The target was an RmlD-like substrate binding domain-containing protein from Cyanobacteriota, possibly a single domain of it.

Target sequence: MLYPQVTICRMPLMFGTAPAQSSRFIQPFIRVLRSHQPLALFTDEWRTPVSATTAAQGLLLALNHPGELFHLGGKERISRYQFGQLMAESLHLPTELIQPARQQDVPMAAPRPQDVSLDSSKAFSLGYNPPSLQTQLQALQGQV

The binder was an antibody Fv: VH: QVQLQESGPGLVKPSETLSLTCTVSGFSITDYQWHWVRQAPGKGLEWLGVIIVGGGTFYNTPFTSRLTISVDTSKNQFSLKLSSVTAADTAVYYCARRGHLAFDHWGQGTLVTVSS VL: EIVLTQSPDFQSVTPKEKVTITCRASQSVFSILHWYQQKPDQSPKLLIKHATTLVSGIPSRFSGSGSGTDFTLTINSLEAEDAATYYCQQGLSLPVTFGQGTKLEIK

In silico complex, binder last:
Amino acid sequence: MLYPQVTICRMPLMFGTAPAQSSRFIQPFIRVLRSHQPLALFTDEWRTPVSATTAAQGLLLALNHPGELFHLGGKERISRYQFGQLMAESLHLPTELIQPARQQDVPMAAPRPQDVSLDSSKAFSLGYNPPSLQTQLQALQGQV
Amino acid sequence: QVQLQESGPGLVKPSETLSLTCTVSGFSITDYQWHWVRQAPGKGLEWLGVIIVGGGTFYNTPFTSRLTISVDTSKNQFSLKLSSVTAADTAVYYCARRGHLAFDHWGQGTLVTVSS
Amino acid sequence: EIVLTQSPDFQSVTPKEKVTITCRASQSVFSILHWYQQKPDQSPKLLIKHATTLVSGIPSRFSGSGSGTDFTLTINSLEAEDAATYYCQQGLSLPVTFGQGTKLEIK
Repeated sequence: MLYPQVTICRMPLMFGTAPAQSSRFIQPFIRVLRSHQPLALFTDEWRTPVSATTAAQGLLLALNHPGELFHLGGKERISRYQFGQLMAESLHLPTELIQPARQQDVPMAAPRPQDVSLDSSKAFSLGYNPPSLQTQLQALQGQV
Repeated sequence: QVQLQESGPGLVKPSETLSLTCTVSGFSITDYQWHWVRQAPGKGLEWLGVIIVGGGTFYNTPFTSRLTISVDTSKNQFSLKLSSVTAADTAVYYCARRGHLAFDHWGQGTLVTVSS
Repeated sequence: EIVLTQSPDFQSVTPKEKVTITCRASQSVFSILHWYQQKPDQSPKLLIKHATTLVSGIPSRFSGSGSGTDFTLTINSLEAEDAATYYCQQGLSLPVTFGQGTKLEIK
């Protein structure tokens, strides 16, 4: 469409179904845990992730609001470590293999942002209603 | 059957180091997570820290400068050292196993009194 | 750090009554909340894991409910041996945290 007002959506970290060899968000974590290998996850990296299905619902809602900016993050701010524990419990993976780590204690070539969580309250007020992360993760049982 | 048992001195002088050992039987310490929890007389439960064999340690913030948790896999034991103790460190000390994010096995606890 | 606040701090109860204890988390712990019973001079004993799952060997009069930030432990018909202190514990985050405890006594 030439010259319409554009709706802009800022997307969070997303997870969903993908081939087992995928490098998409949760697939490497699942692969490591299924191989009974340790998985170190940072306790000081924060996100507001959603499933791809939830993000798609947010995009459909945003189509009804031309010329606006939306953040489509989830309702829960969670560390990588907390997310890994929730994911492993929800998918019946070995939670004891998840090890806490701090980004600040690991030597890195360049600093990484610790908090990339989104404030999506505007979208929430207009009907964007992400389920709990646990519900979204449980919906992936048998599909990942 | 998994069993945990704390051992160590029941009396420690102020400013000295509290040292306890947890002996695990019926299960390998190289699996699951191994924690220390304490309870001051008449008070609630306070988490101290964790050791994961091959995964390191993580300590509760008030204790990061004084607490060391270590493991001896050949004896199937893990240990706690708390330096520079005061009367506020008087408590029953529990070792516990964490599986599936819950503490499913606890030692019987050992009272450590910090007194001159 | 996730703060867990239990209510009430203390309750004196009559046998056979229904008892309800609440635990409120300062942020969502999803269903990763556990309940323990501690009798005098004993170590804690896991009753309920993951908000609602009764541990094998625990009497069916105990049940748990809730998710997110608000959780409830229920004893449907109190027995004399249930006099104890009860703790909630979140398993999502480090540091691990416990509620302050709820003491139940028998009238």

The site included helical residues Y81, Q82, Q85, L86, E89, T95 to L97, L133 and Q134, strand residues I98 and Q99, and loop residues such as T43, E76, I78 and P100. Target residues carry no prefix here, while H: and L: mark the binder's heavy and light chains, each numbered sequentially.

Each step compared a variant with the parent, the best design so far. All structures and binding changes were computed predictions rather than measurements.

## Step 1: H:Q33R

The substitution was H:Q33R, and the predicted hold on the target was looser. In CDR-H1, the glutamine had only grazed T95, E96 and I98. The variant could not be placed reliably, so crowding by the longer arginine remained a guess.

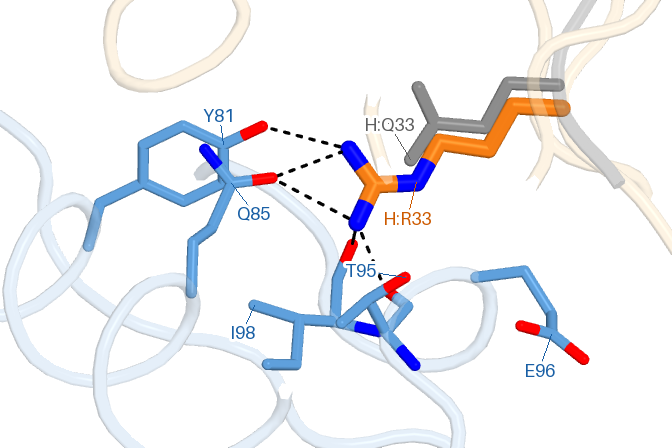
H:Q33R near T95, E96 and I98, with the old side chain gray, the new one orange and target residues blue. In every panel, a dashed line is a polar contact in that particular model; the text goes by what most predictions agree on, which may be fewer bonds.

## Step 2: L:F30L

Predicted affinity following L:F30L turned out about unchanged, and the parent stayed. The CDR-L1 phenylalanine had rested against E76, I78, L86, L133 and Q134, whereas leucine reached only E76. L:I32 also left L86, but a new hydrogen bond from H:R98 to Q85 may have compensated.

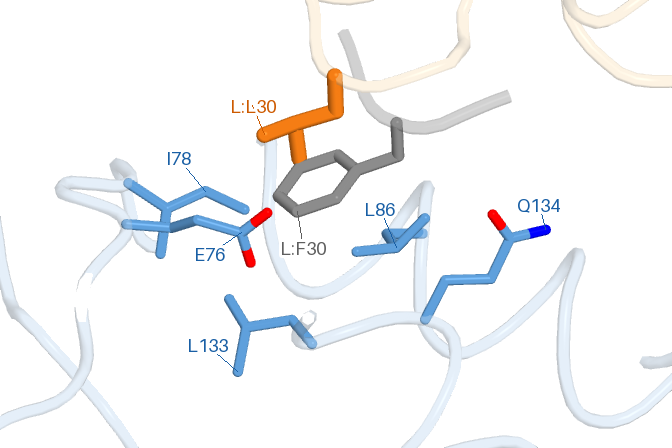
L:F30L with E76, I78, L86, L133 and Q134.

## Step 3: H:R98S

Upon H:R98S, the complex was predicted to form far less readily. The CDR-H3 arginine's faint contacts with Y81 and Q85 did not explain so large a loss, and the variant's pose was uncertain. The arginine may have supported the loop's shape.

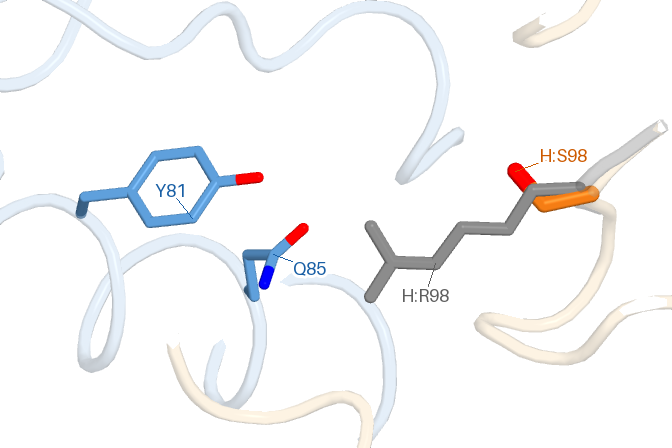
H:R98S overlaid on the parent's pose, with Y81 and Q85.

## Step 4: H:G55N

The H:G55N variant was expected to bind more weakly than the parent. This CDR-H2 glycine had just brushed Q99, and no dependable arrangement emerged with asparagine. Perhaps the loop needed glycine's backbone freedom or small size.

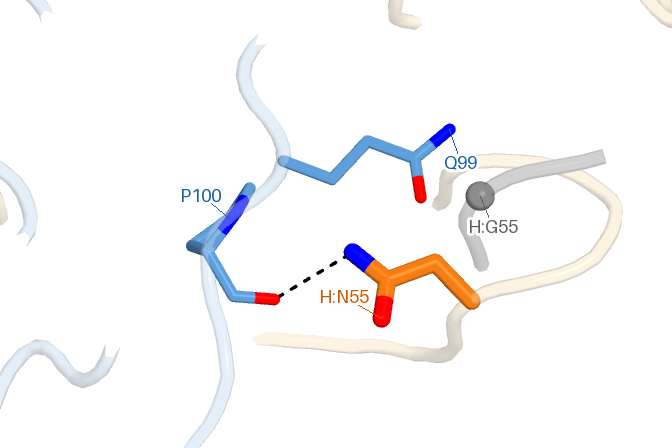
H:G55N beside Q99 and P100.

## Step 5: H:F58T/L:L94V

With H:F58T/L:L94V, the modelled hold became much looser. H:F58 in CDR-H2 had lain against T43 and P100, and L:L94 in CDR-L3 against Y81 and P100. Smaller side chains plausibly left the proline less covered, but the new pose was unreliable and neither substitution was tested alone.

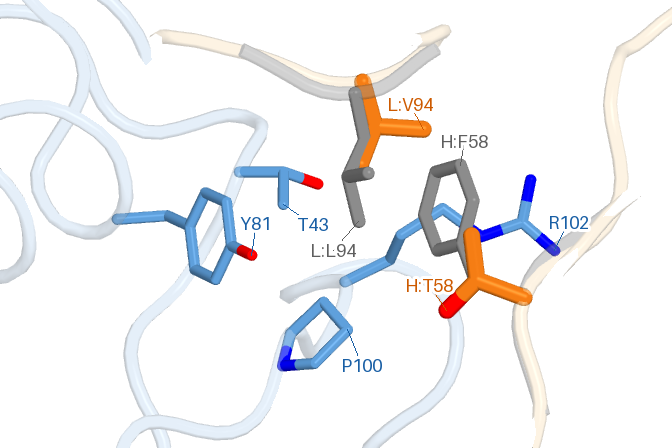
H:F58T/L:L94V overlaid on the parent's pose, with T43, Y81 and P100.

## Step 6: H:I52F

Computed affinity following H:I52F turned out much higher, and this variant became the parent. In CDR-H2, isoleucine had touched Q99, while phenylalanine covered P100 too, probably because a flat aromatic face suits a proline ring. Nearby, H:Q33 gained a hydrogen bond to the E96 backbone and H:V53 met L97, although H:Y32 lost its packing against E96, as did H:F58 against P100.

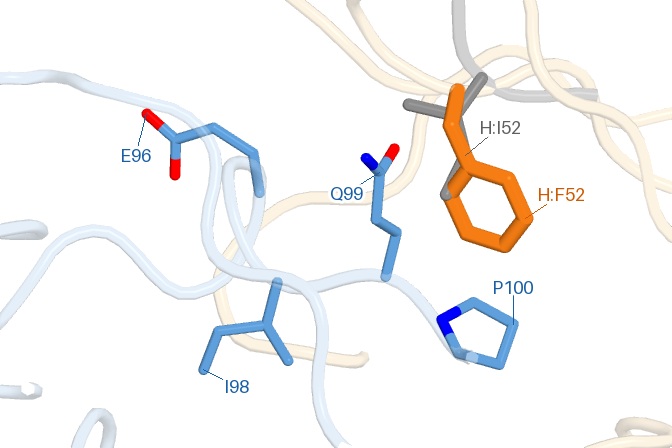
H:I52F with E96, I98, Q99 and P100.

## Step 7: H:H100N

Upon H:H100N, the modelled complex formed about as readily, so the parent was kept. The CDR-H3 histidine had skimmed E89 and T95, and asparagine skimmed only T95. H:L101 settled against E89 while L:H50 lost its hydrogen bond there, possibly an even trade.

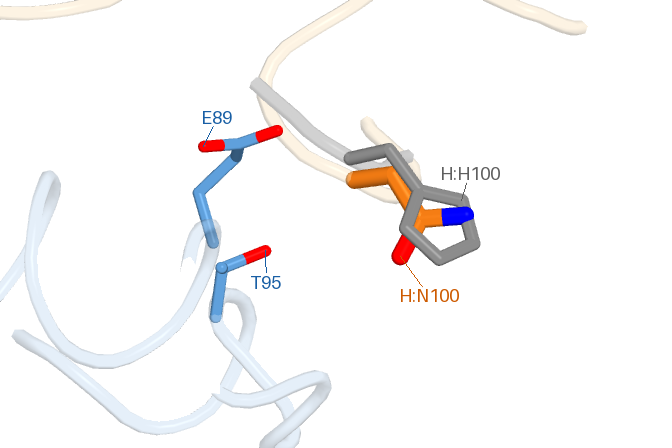
H:H100N near E89 and T95.

## Step 8: H:F52W

The H:F52W variant was expected to bind more weakly than the parent. Tryptophan still covered Q99 and P100, but H:V53 came away from L97. The larger ring may have nudged its neighbour out of place.

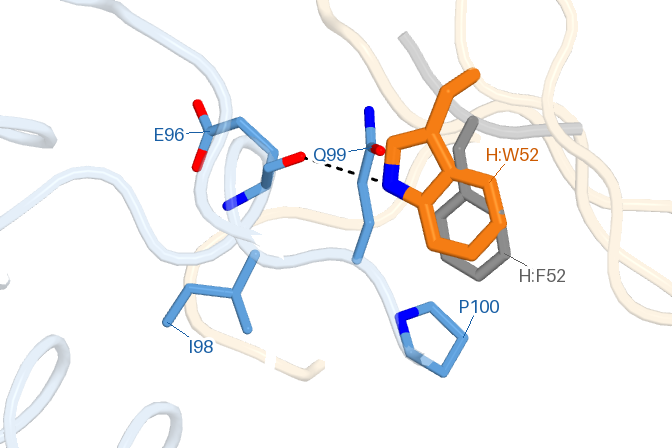
H:F52W with E96, I98, Q99 and P100.

## Step 9: L:L92Q

The substitution was L:L92Q, and the predicted hold was far looser. The CDR-L3 leucine had leaned on Q82, and the variant gave no trustworthy pose. Nonpolar bulk may have mattered here even beside a polar residue, since glutamine offers methylene groups to pack against.

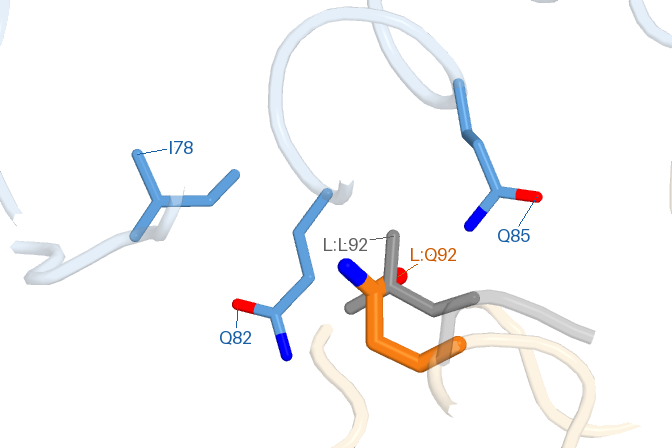
L:L92Q with I78, Q82 and Q85.

## Step 10: L:S31K

Predicted affinity following L:S31K was essentially unchanged, and the parent stayed. The CDR-L1 serine's hydrogen bond to Q134 gave way to lysine packing against the same residue, suggesting that the bond was replaceable.

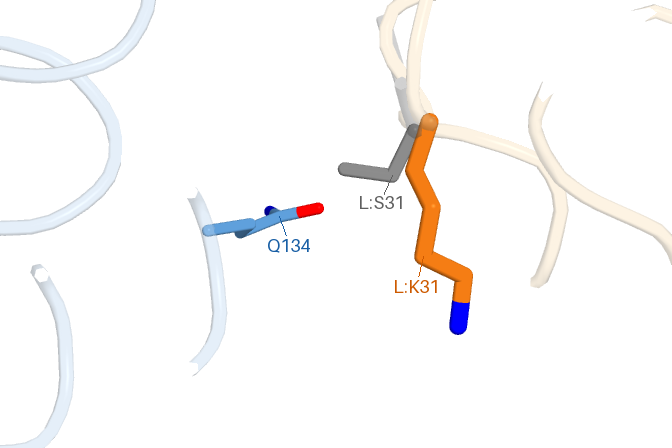
L:S31K beside Q134.

## Step 11: L:F30K/L:H50K

Upon L:F30K/L:H50K, the complex was predicted to form less readily. L:K30 made a salt bridge with E76, and L:K50 in CDR-L2 replaced histidine's hydrogen bond to E89 with another salt bridge. H:Y32 also regained E96, and H:R98 bonded to Q85. However, the phenylalanine's packing against I78, L86 and L133 vanished. Charged groups must shed water to pair, so the bridges may have repaid too little, though neither substitution could be blamed alone.

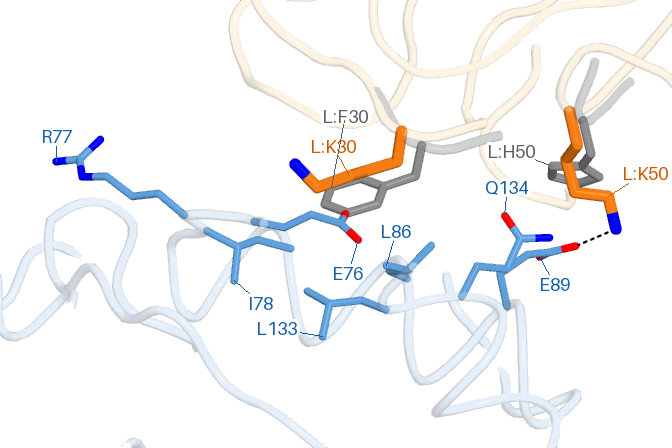
L:F30K/L:H50K with E76, I78, L86, E89 and L133.

## Step 12: L:S93D

The L:S93D variant was expected to bind more tightly, and it became the parent. The CDR-L3 serine, hydrogen-bonded to Q82 in the starting design, had by now only faint contact with Y81 and Q82. Aspartate both packed against Q82 and hydrogen-bonded to it, probably because its carboxylate reached farther and suited the glutamine's amide.

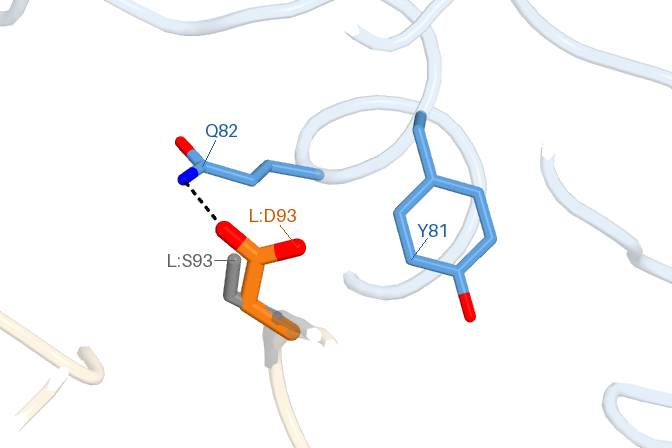
L:S93D beside Y81 and Q82.

## Step 13: H:H100N/L:L94I

With H:H100N/L:L94I, the computed hold was tighter, and both substitutions were carried forward. Isoleucine kept leucine's contacts with Y81 and P100, asparagine lost histidine's light touch on E89 while still grazing T95, and L:F30 regained packing against Q134. Because H:H100N alone had been neutral in an earlier parent, a better fit of the beta-branched isoleucine seemed the likelier cause, although a joint effect remained possible.

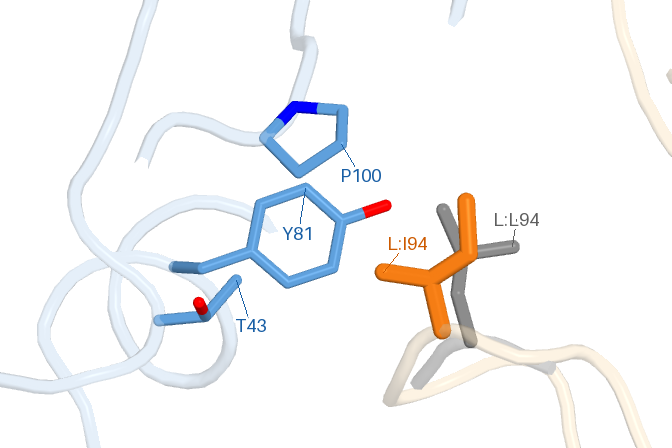
L:L94I with T43, Y81 and P100.

## Step 14: H:L101M/L:F30L

Modelled affinity following H:L101M/L:F30L turned out lower. In CDR-H3, methionine kept leucine's contacts with Q85 and T95 but not E89. L:L30 again reached only E76, giving up I78, L86, L133 and Q134, and L:I32 left L86. New hydrogen bonds to Q85, from H:R98 and the L:L92 backbone, apparently did not make up for the lost packing.

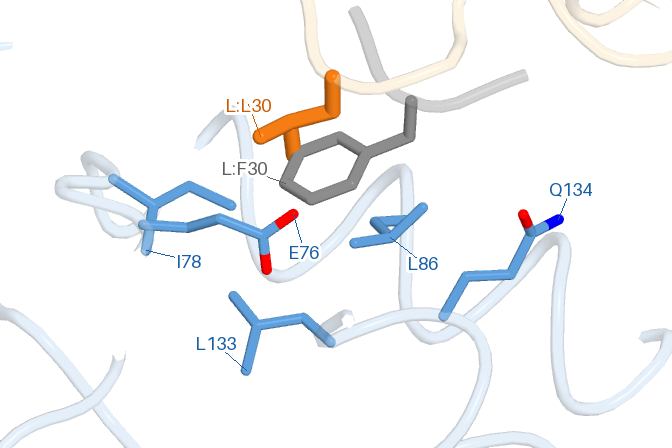
L:F30L with E76, I78, L86, L133 and Q134.

## Step 15: H:L101M

Upon H:L101M alone, the complex was predicted to form about as readily, and the parent stayed. Methionine, similarly nonpolar, lay against Q85, E89 and T95 as leucine had. This pointed to L:F30L, or the combination, as the cause of the previous loss, even though L:F30L had been tolerated in the starting design.

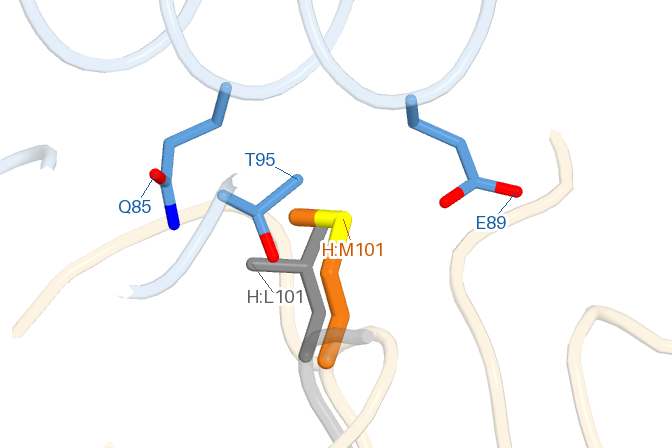
H:L101M with Q85, E89 and T95.

## Step 16: L:L92F/L:D93L

The L:L92F/L:D93L variant was expected to bind far more weakly than the parent. Phenylalanine kept Q82, reached I78 and made a backbone hydrogen bond to Q85, while L:L93 touched Q82 without aspartate's hydrogen bond. Farther away, H:Q33 lost a bond to the I98 backbone, and L:F30 left L133 and Q134. Together the substitutions may have shifted the whole binder.

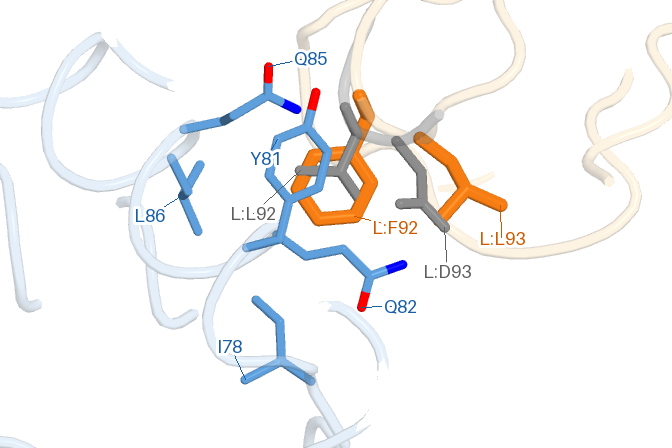
L:L92F/L:D93L with I78, Q82 and Q85.

## Step 17: H:D31R

The substitution was H:D31R, and the predicted hold was neither clearly tighter nor looser, so the parent remained. The CDR-H1 aspartate had hardly reached E96, and arginine found no lasting partner. H:Y32 met E96 and the H:V53 backbone bonded to Q99, without evident benefit.

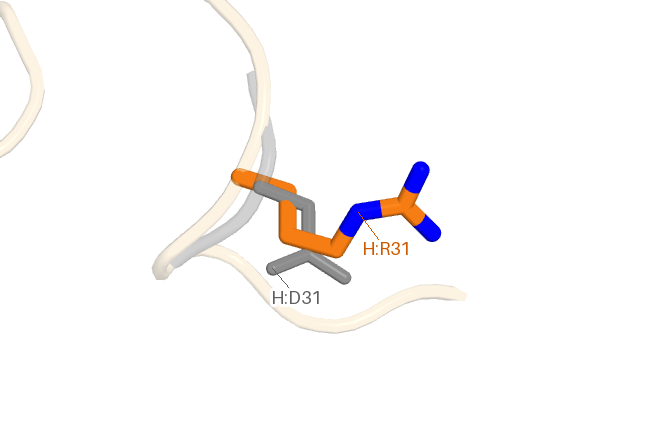
H:D31R, with no target residue close enough to be drawn.

## What the predictions favored

The best design, from step 13, carried H:I52F/H:H100N/L:S93D/L:L94I. It had a confidently modelled interface and was predicted to bind far better than the start.

Final sequence: VH: QVQLQESGPGLVKPSETLSLTCTVSGFSITDYQWHWVRQAPGKGLEWLGVIFVGGGTFYNTPFTSRLTISVDTSKNQFSLKLSSVTAADTAVYYCARRGNLAFDHWGQGTLVTVSS VL: EIVLTQSPDFQSVTPKEKVTITCRASQSVFSILHWYQQKPDQSPKLLIKHATTLVSGIPSRFSGSGSGTDFTLTINSLEAEDAATYYCQQGLDIPVTFGQGTKLEIK

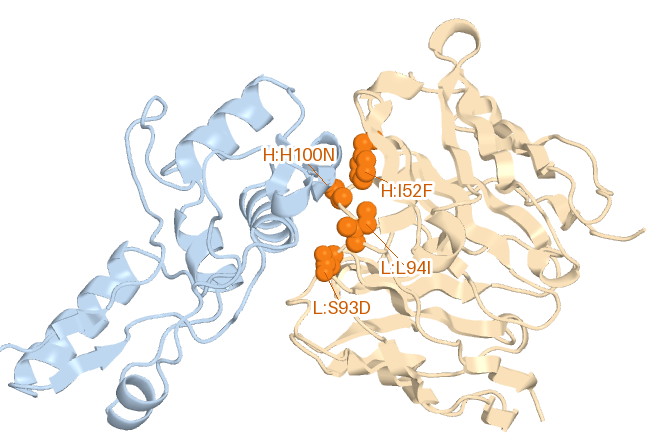
The whole final complex, with the target pale blue, the binder pale orange and side chains that differ from the start as orange spheres.

The predictions favored well-fitted nonpolar side chains around P100. Phenylalanine outranked both isoleucine and tryptophan at H:52, with H:F58 alongside and L:I94 spanning Y81 and P100. Elsewhere they favored an aromatic ring at L:30 over I78, L86 and L133, leucine at L:92 against Q82, and leucine or methionine at H:101 across Q85, E89 and T95.

Among polar contacts, they favored aspartate at L:93 facing Q82. The best design also held hydrogen bonds from H:Q33 to the E96 and I98 backbone, and from the L:G91 backbone to Q85. H:R98 and H:G55 were worth keeping despite their scant contacts, whereas H:31, H:100 and L:31 tolerated the substitutions tried.

The predictions argued against arginine at H:33, glutamine at L:92, shrinking H:58 and L:94 together, and pairing phenylalanine at L:92 with leucine at L:93. They also disfavored the lysine pair at L:30 and L:50, which gained salt bridges at the expense of broad nonpolar packing.